# Shaping a minibinder against an Algoriphagus DUF3575 protein

A tryptophan projects from one strand of the target, and side chains from a strand, a loop and a helix of the binder gather around it. It is a landmark in a site built largely of β-strands, where aromatic and aliphatic residues are interspersed with charged ones. The target is a DUF3575 domain-containing protein from Algoriphagus, and the binder is an 85-residue minibinder.

Target sequence: MKKLFTLYVFLFSISLANAQEVEVTTNKPELQIGFLGVWLNNEYRLSDQFALRAEIGLDMQAWGDLNYTSSYVFLPVITAEPRWYYNLAKRSNKGKTTKGNFGNFFSLKTSFHPDLFVISQYDDIVIPDLSIVPTWGIRRPLSTNFVFETGIGFGYIHYFYKSQGYSYDEGNFMVNLHLRFGYRF

Starting design: MEELFKFLKKETLDFIAEKVEEALNDEDPDLHEFEIMLGGSVYILILVLEEFYRINKNGLYPLKLGGDGFLVFEKMTEEEKKRRQ

Structure prediction before any mutation:
């Protein structure tokens, strides 16, 4: 009974994904640059208003204080970001471009920095981390192939210090200032 | 400096409030929504600069800035400090 119900819900969900007119679409790959990094992503349609952004890239991390020279590294990042595009229909009714998921969104940005490699100006060791960041943002076309995204998020980051042999605090609050320009292939 | 930060915060919040009110009237929300996002980002940057100034007066508490502009108040570990020397 439960397995059959689960199958029906799954099949019904697939069917609904094929019936939409002015809703979330599955996008082609997109190369984004911004504050701070470079990323390659796709957005996949989950439903009328929900997309999943799958993303890989290089995050730049920078830090400094008054007693130390500013420093930066480039780290690999993997992101899964379910996005709720809540105003595509409204924007379409006003004659605005919406195909390509050009609207406003709330998302849950989940990012992981794996221990694969580090590009740095020093022999830096960077601790792997996992973050979960509720985000509010906008996605707009600049032209046929160029896009702009900006947003603000507040979330949590977990540093895997203990698994790396350190005894530092592992959790912290974080703010996401999302600002990106993209090229749609 | 404290008065400057207070002034900048007030002006930025007033700008945001104005643009929120304009967006609620919804004549062209795309522009107002962009202005709200920009104002919010500026406000957050003012808060960061204010805290960075406070850290300067009270000791070391380095600010990390990461991909997508995430901001974290976190002490630089002694190992990290040594690698910067």
């Amino acid at each position: 009974m439960k397995k059959l119900f689960t199958l029906y819900v799954f099949l019904f969900s697939i069917s609904l994904a094929n019936a939409q007119e002015v809703e979330v679409t599955t996008n082609k790959p997109e190369l984004q640059i911004g504050f701070l990094g470079v990323w390659l992503n796709n957005e996949y349609r989950l439903s009328d208003q929900f997309a999943l952004r799958a993303e890989i890239g290089l995050d730049m991390q920078a830090w400094g204080d008054l007693n130390y020279t500013s420093s930066y590294v480039f780290l690999p990042v993997i992101t899964a970001e379910p996005r709720w595009y809540y105003n595509l229909a409204k924007r379409s009714n006003k004659g605005k471009t919406t195909k390509g998921n050009f609207g406003n969104f709330f998302s849950l940005k989940t990012s992981f920095h794996p221990d694969l490699f580090v590009i740095s100006q020093y022999d830096d060791i960077v601790i792997p981390d996992l973050s979960i960041v509720p985000t509010w943002g906008i996605r707009r076309p600049l032209s046929t192939n160029f896009v702009f995204e900006t947003g603000i998020g507040f979330g949590y980051i977990h540093y895997f210090y203990k698994s790396q042999g350190y005894s530092y605090d592992e959790g912290n609050f974080m703010v996401n200032l999302h600002l990106r320009f993209g090229y749609r292939f | 400096m404290e008065e400057l930060f207070k002034f900048l915060k007030k002006e930025t919040l007033d700008f945001i409030a104005e643009k929120v009110e304009e967006a609620l009237n919804d004549e062209d929300p795309d522009l107002h929504e962009f202005e709200i996002m920009l104002g919010g980002s500026v406000y957050i940057l003012i808060l960061v600069l204010e805290e960075f100034y406070r850290i300067n007066k009270n000791g070391l508490y380095p600010l990390k800035l990461g991909g997508d502009g995430f901001l974290v108040f976190e002490k630089m570990t002694e190992e990290e400090k040594k690698r910067r020397q």

All structures and outcomes here are computed predictions about the interface, and none is a laboratory measurement. Each variant is made from the working design, the best so far, and is compared with it. Substitutions always refer to the binder.

## The turn between the strands and the outlying charges

The first variant, G69F, is expected to reduce affinity. Binder G69 opens strand 2 and forms a backbone hydrogen bond with target F35. With phenylalanine there, the binder cannot be placed reliably. Glycine needs little room and allows unusual backbone angles, and either property may matter this close to the target.

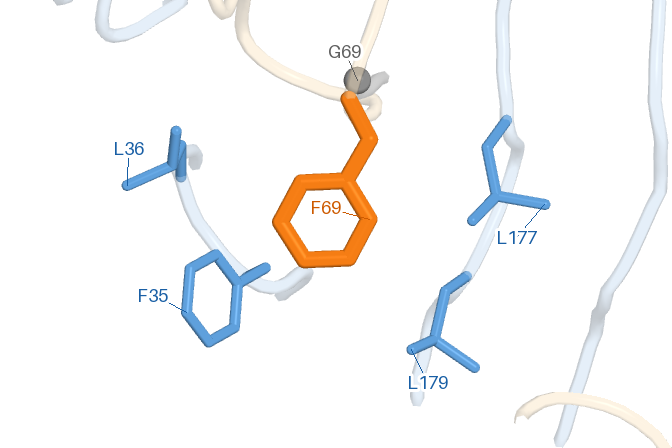
G69F is shown near target F35, L36, L177 and L179, with the old side chain gray, the new one orange and target residues blue. Each close-up shows one of several predicted models, with close polar atoms joined by dashes; the discussion ignores those that don't recur across predictions.

G69R/R83M gives a predicted loss. It alters the same glycine along with binder R83, which rests against target D124 from helix 3, and the resulting pose is uncertain. The two effects cannot be separated, although the result fits the idea that position 69 has little space for a large side chain.

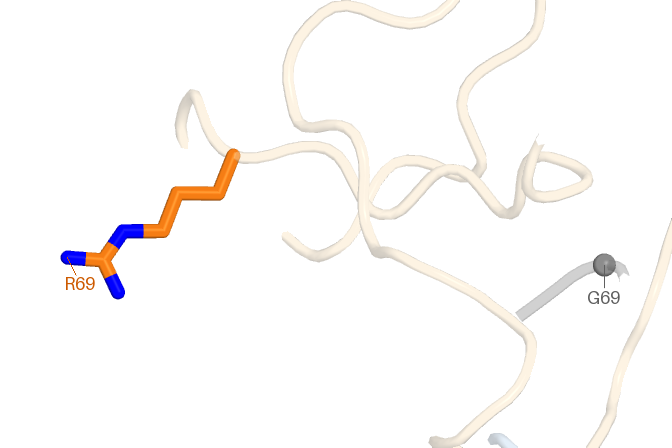
G69R is shown with the old binder laid onto the new pose and no target residue close enough to draw.

D30Y, in helix 2, is predicted to diminish binding. The binder's aspartate forms salt bridges with a basic cluster on the target, made of R91, K96 and R140. The tyrosine variant has no dependable pose, plausibly because a neutral ring cannot balance that concentrated positive charge.

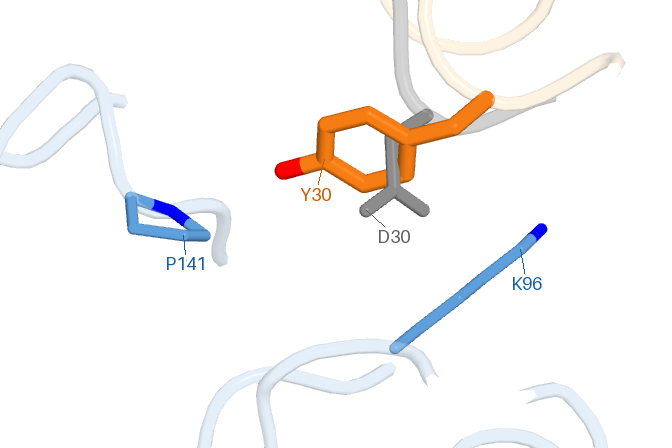
D30Y is shown with target K96 and P141, the old binder overlaid on the new pose.

R83K leaves predicted affinity about the same. Like the arginine, the lysine lies against target D124, and it also contacts target D123 and donates a hydrogen bond to its backbone. A long, positive side chain remains beside an acidic loop, which may be why the exchange matters so little. The starting sequence remains the working design.

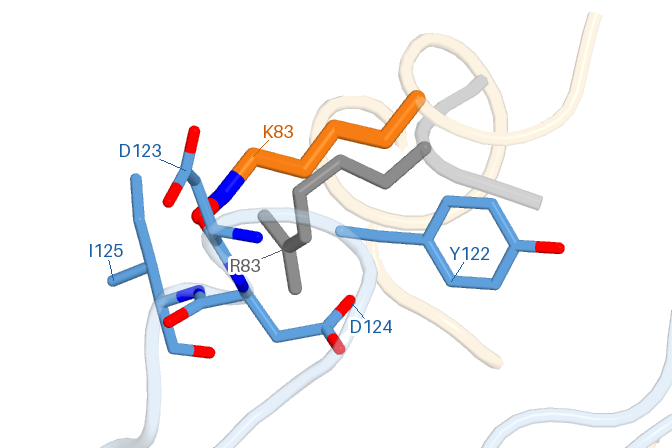
R83K is shown beside target Y122, D123, D124 and I125.

D68A/R83P has little net effect on predicted binding and is not kept. Binder D68, in the turn between the strands, makes backbone hydrogen bonds with target F35 and L177 and salt bridges with target K109 and R180, but it also sits near the like-charged target E55. Alanine trades all this for contact with target W39, while proline at 83 lets go of target D124.

Packing along helix 2 shifts too: binder L38 reaches target F148, and binder I36 leaves target W136. Reduced repulsion and new packing may offset the lost bonds.

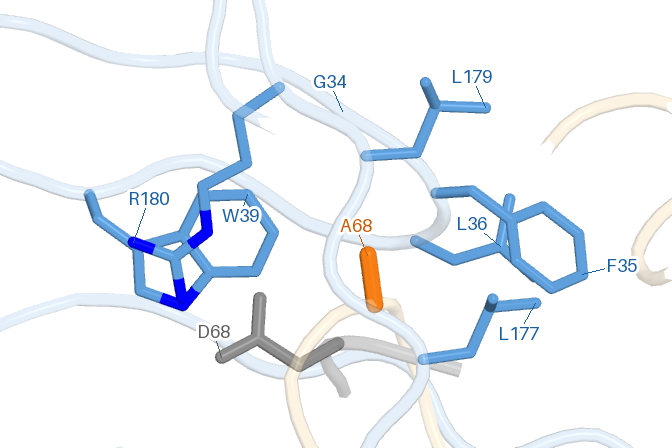
D68A is shown among target F35, L36, W39, L177 and R180.

## Strand 2 and the face of helix 2

F70N brings a large predicted gain and joins the working design. On strand 2, the binder's phenylalanine lies against target Q61 and M174. Asparagine keeps the M174 contact and adds a hydrogen bond to target N176. Nearby, binder D68 gains a backbone hydrogen bond to that same N176 and binder V72 meets target I157, while binder N56 and F73 lose their links to target L66 and N172, respectively.

A small amide that can donate and accept hydrogen bonds probably suits this partly polar spot better than a bulky ring.

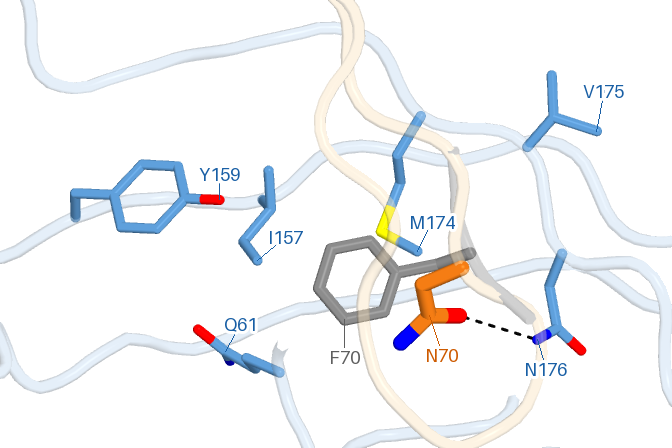
F70N is shown with target Q61, I157, M174 and N176.

M37F/S41V is predicted to destabilize the complex severely. Binder M37 spreads from helix 2 across target W136, G137, T150, G151 and I152, while S41, a turn along the helix, only grazes target I152 and L177. The variant yields no trustworthy arrangement. The target's glycines probably leave a shallow hollow that flexible methionine fills better than a rigid ring, but the branched valine could also be responsible.

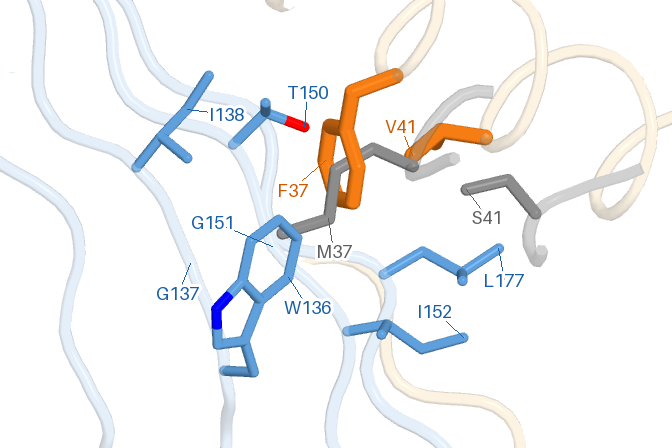
M37F/S41V is shown against target W136, G137, T150, G151, I152 and L177.

For M37Q/N70G, the result is a predicted loss. Glutamine covers much of the methionine's patch and forms a hydrogen bond with the backbone of target W136. Glycine at 70 gives up the hydrogen bond to target N176 and the packing against M174, and binder E33 loses a salt bridge to target R140.

Binder F73, T77 and E79 pick up contacts elsewhere, apparently without compensating. The cost could come from removing the asparagine, from placing a polar amide on a mostly nonpolar patch, or from both.

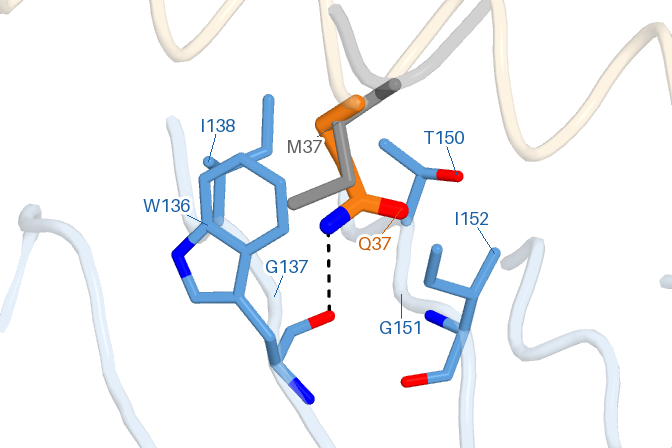
M37Q is shown over target W136, I138, T150 and G151.

## The aspartates and their hydrophobic neighbours

D30T/D68T is expected to reduce affinity sharply. Binder D30 pairs with the target's basic cluster, and D68 with target K109 and R180. Threonine is neutral and can form none of these salt bridges. The binder's placement becomes uncertain, and the share owed to each substitution is unknown.

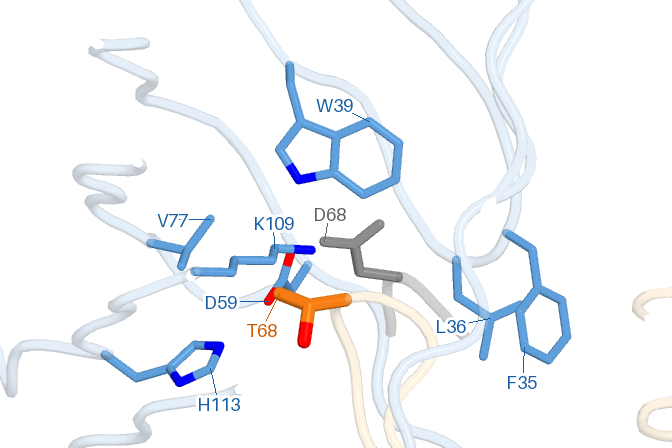
D68T is shown with target F35, W39, D59 and K109.

I36L/L45I, both in helix 2, produces a large predicted loss. Binder I36 leans on target W136 and L45 on target L177, and after the exchange no convincing pose emerges. Leucine and isoleucine are equal in size but branch at different carbons, so side-chain shape may matter at one or both positions. The contacts do not explain so large an effect.

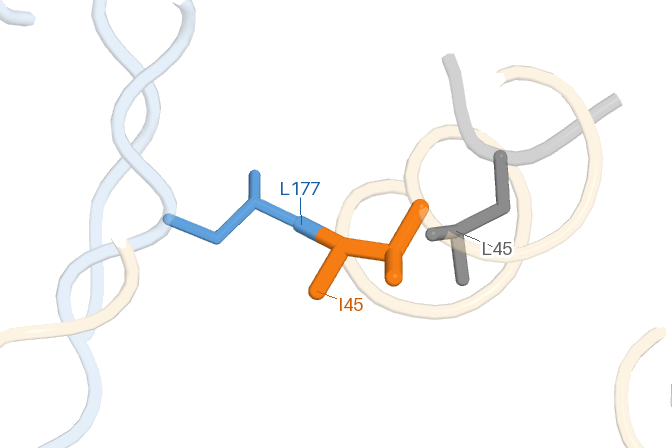
L45I is shown next to target L177.

L65I/D68P is predicted to diminish binding greatly. Binder L65, on strand 1, only brushes target Q61 and A62, whereas D68 engages the target through both backbone and side chain. The variant's pose is too uncertain to read. Proline removes the charge and the backbone NH and could distort the turn, though this pair alone cannot assign the blame.

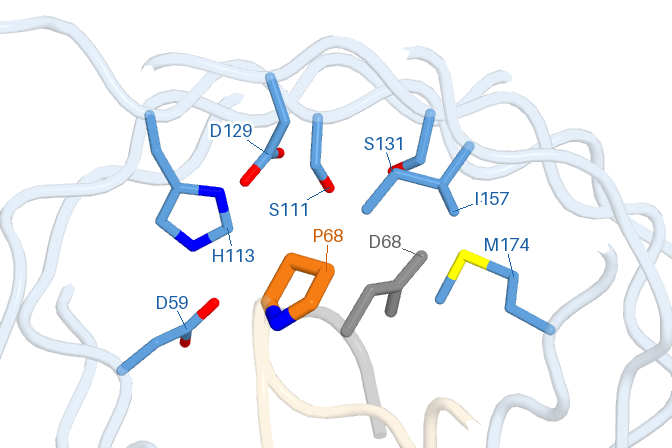
D68P is shown near target D59, S111, H113 and M174, with the old binder superimposed on the new pose.

D30Q gives a large predicted loss. Glutamine can still form hydrogen bonds, but it is longer than aspartate and lacks the charge that pairs with target R91, K96 and R140. The binder no longer settles into a reliable position. Together with D30Y, this suggests that polarity alone does not satisfy the cluster.

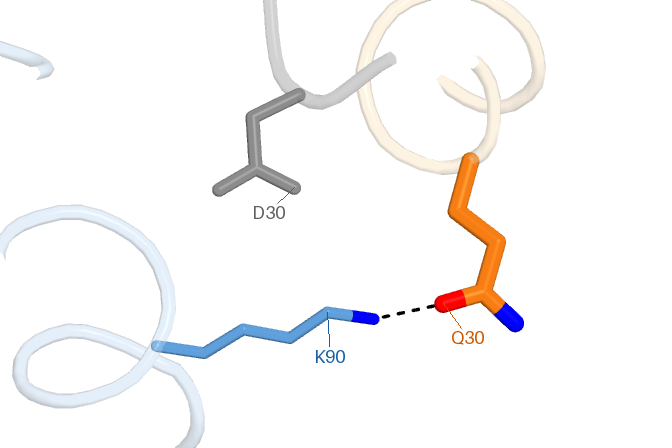
D30Q is shown with target K90, the old binder laid onto the new pose.

D68Y is predicted to destabilize the complex. Tyrosine makes only glancing contact with target K109, replacing none of the aspartate's salt bridges or backbone bonds. Along strand 2, binder N70 loses its hydrogen bond to target N176 and V72 shifts from target I157 to M174, although F73 bonds to target N172. Since alanine at 68 is tolerated in an earlier background, alongside R83P, the ring's bulk may matter as much as the missing charge.

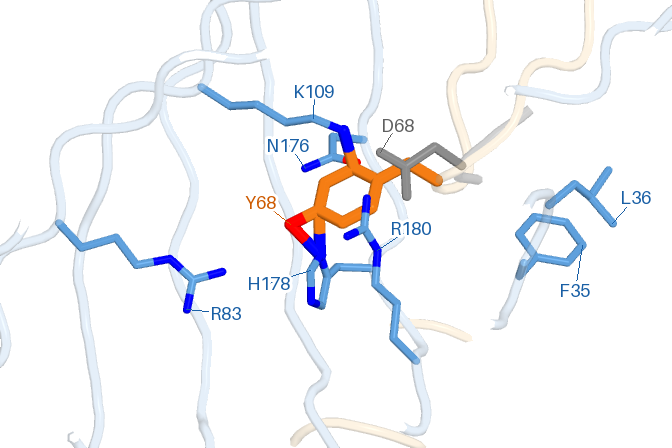
D68Y is shown among target F35, K109, N176, H178 and R180.

## Strand pairing and the flanking helices

F34I/L65I is expected to enhance affinity, and both substitutions are carried forward. In helix 2, binder F34 has no steady partner in the working design, while isoleucine lightly touches target I138, R140 and F148. On strand 1, I65 makes a backbone hydrogen bond with target A62, which the leucine only skims.

Binder L38, S41 and N56 gain contact with target T150, I152 and L66, respectively, as I36, I44 and L45 lose contact with target W136, V175 and L177. Isoleucine's preference for strands may help at 65, and a smaller residue at 34 may let the helix reseat, but neither is tested alone. The result does point to proline as the likelier problem in L65I/D68P.

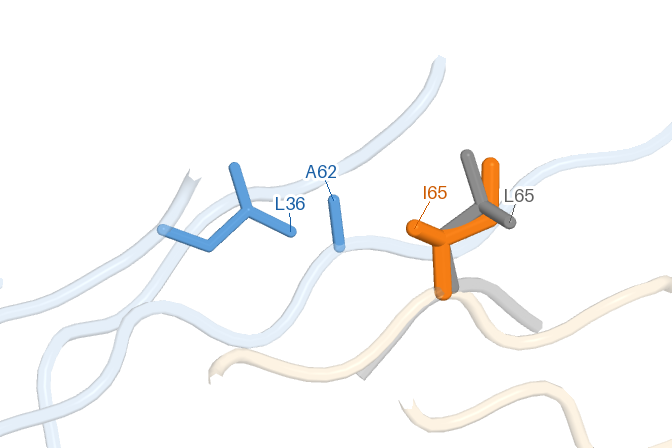
L65I is shown beside target L36 and A62.

P62K/F73I is predicted to boost binding, and the pair enters the working design. Binder P62 sits at the fringe of target G64 and D65, whereas lysine lies against target W63, the landmark tryptophan. On strand 2, I73 keeps the phenylalanine's backbone hydrogen bond to target N172. Binder E74 gains a hydrogen bond to target Y159, and N56 parts from target L66.

Replacing proline may allow a more regular strand, and lysine's long, positively charged side chain suits an aromatic face. The strand-favoring isoleucine could contribute as well.

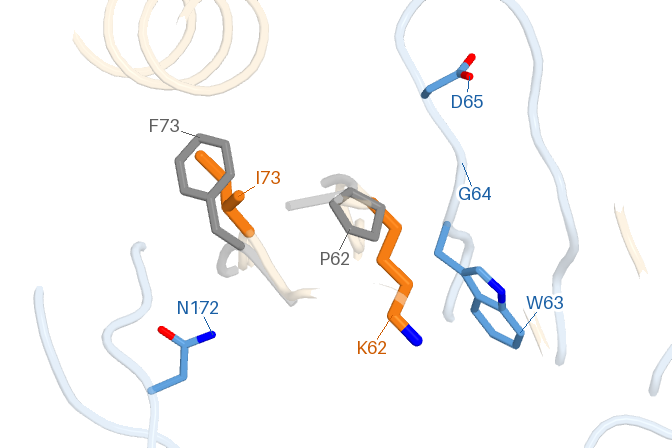
P62K/F73I is shown with target W63, G64, D65 and N172.

With R84N, predicted affinity is essentially unchanged. In the working design this helix 3 arginine makes only faint contact with target Y68, and asparagine does the same. A new hydrogen bond from binder K64 to target Q61 brings no evident benefit. The position appears peripheral, and the substitution is set aside.

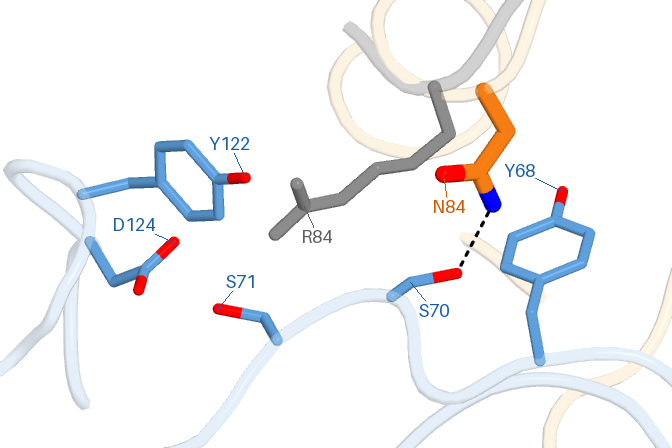
R84N is shown near target Y68, S71, Y122 and D124.

I44V is neutral for predicted binding and is not adopted. From helix 2, binder I44 rests on target F154 and L177. Valine retains both and also reaches target V175, as does binder L71, while K64 bonds to target Q61. This hydrophobic patch seems to accept either branched side chain.

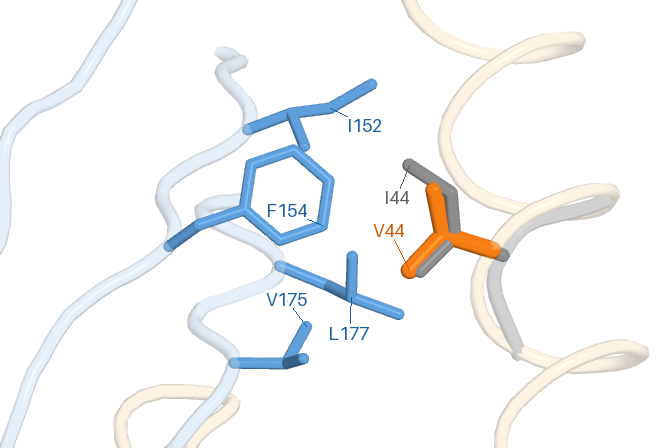
I44V is shown against target I152, F154, V175 and L177.

D30M/S41T is expected to reduce affinity greatly. Methionine lies against target R140 but cannot reproduce the aspartate's salt bridges with R91, K96 and R140. Threonine at 41 contacts target L177, where serine only skirts that residue and the stretch from T150 to I152. Lost charge is the likely cause, given the other variants at 30, although a cost from branching at 41 cannot be excluded.

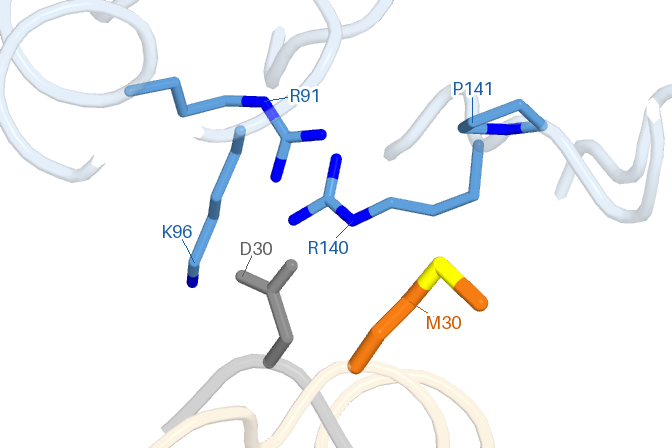
D30M is shown with target R91, K96, R140 and P141.

## The interface as a whole

The best design combines F34I, P62K, L65I, F70N and F73I. It shows a large predicted gain over the start, and its interface is modelled with confidence.

Final design: MEELFKFLKKETLDFIAEKVEEALNDEDPDLHEIEIMLGGSVYILILVLEEFYRINKNGLYKLKIGGDGNLVIEKMTEEEKKRRQ

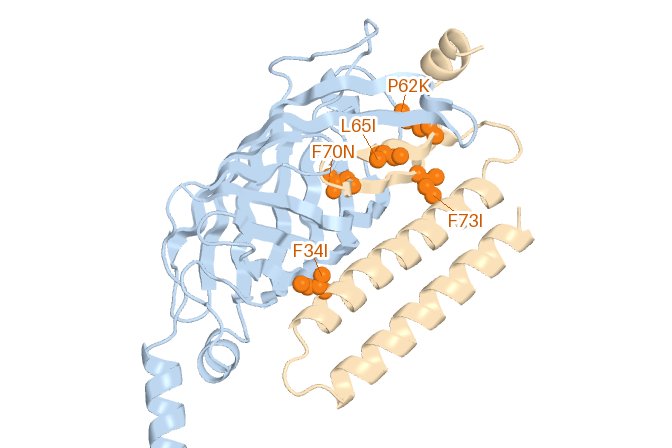
The final complex is shown with the target pale blue, the binder pale orange and the side chains that differ from the start as orange spheres.

On helix 2, the predictions favor aspartate at binder position 30, facing target R91, K96 and R140, with binder D28 and E33 supplying further negative charge. Every variant that neutralizes position 30 fares worse. Further along, they favor nonpolar packing: methionine at 37 over target G137 and G151, isoleucine at 34 by target F148, and isoleucine or valine at 44 against target F154 and L177. Branched residues at 41 and the isomer swaps at 36 and 45 deserve caution, though each appears only in a paired variant.

On the strands, the predictions favor backbone pairing with the target, supported by side chains that fit their surroundings. The clearest case is asparagine at 70, hydrogen-bonded to target N176. Lysine at 62 against target W63 and isoleucines at 65 and 73 are favored as members of pairs. The turn is best kept compact, with glycine at 69 and aspartate, or possibly alanine, at 68. Bulky residues at either position, and probably proline at 68, are best avoided. Helix 3 appears more permissive, with substitutions at 83 and 84 offering no predicted advantage.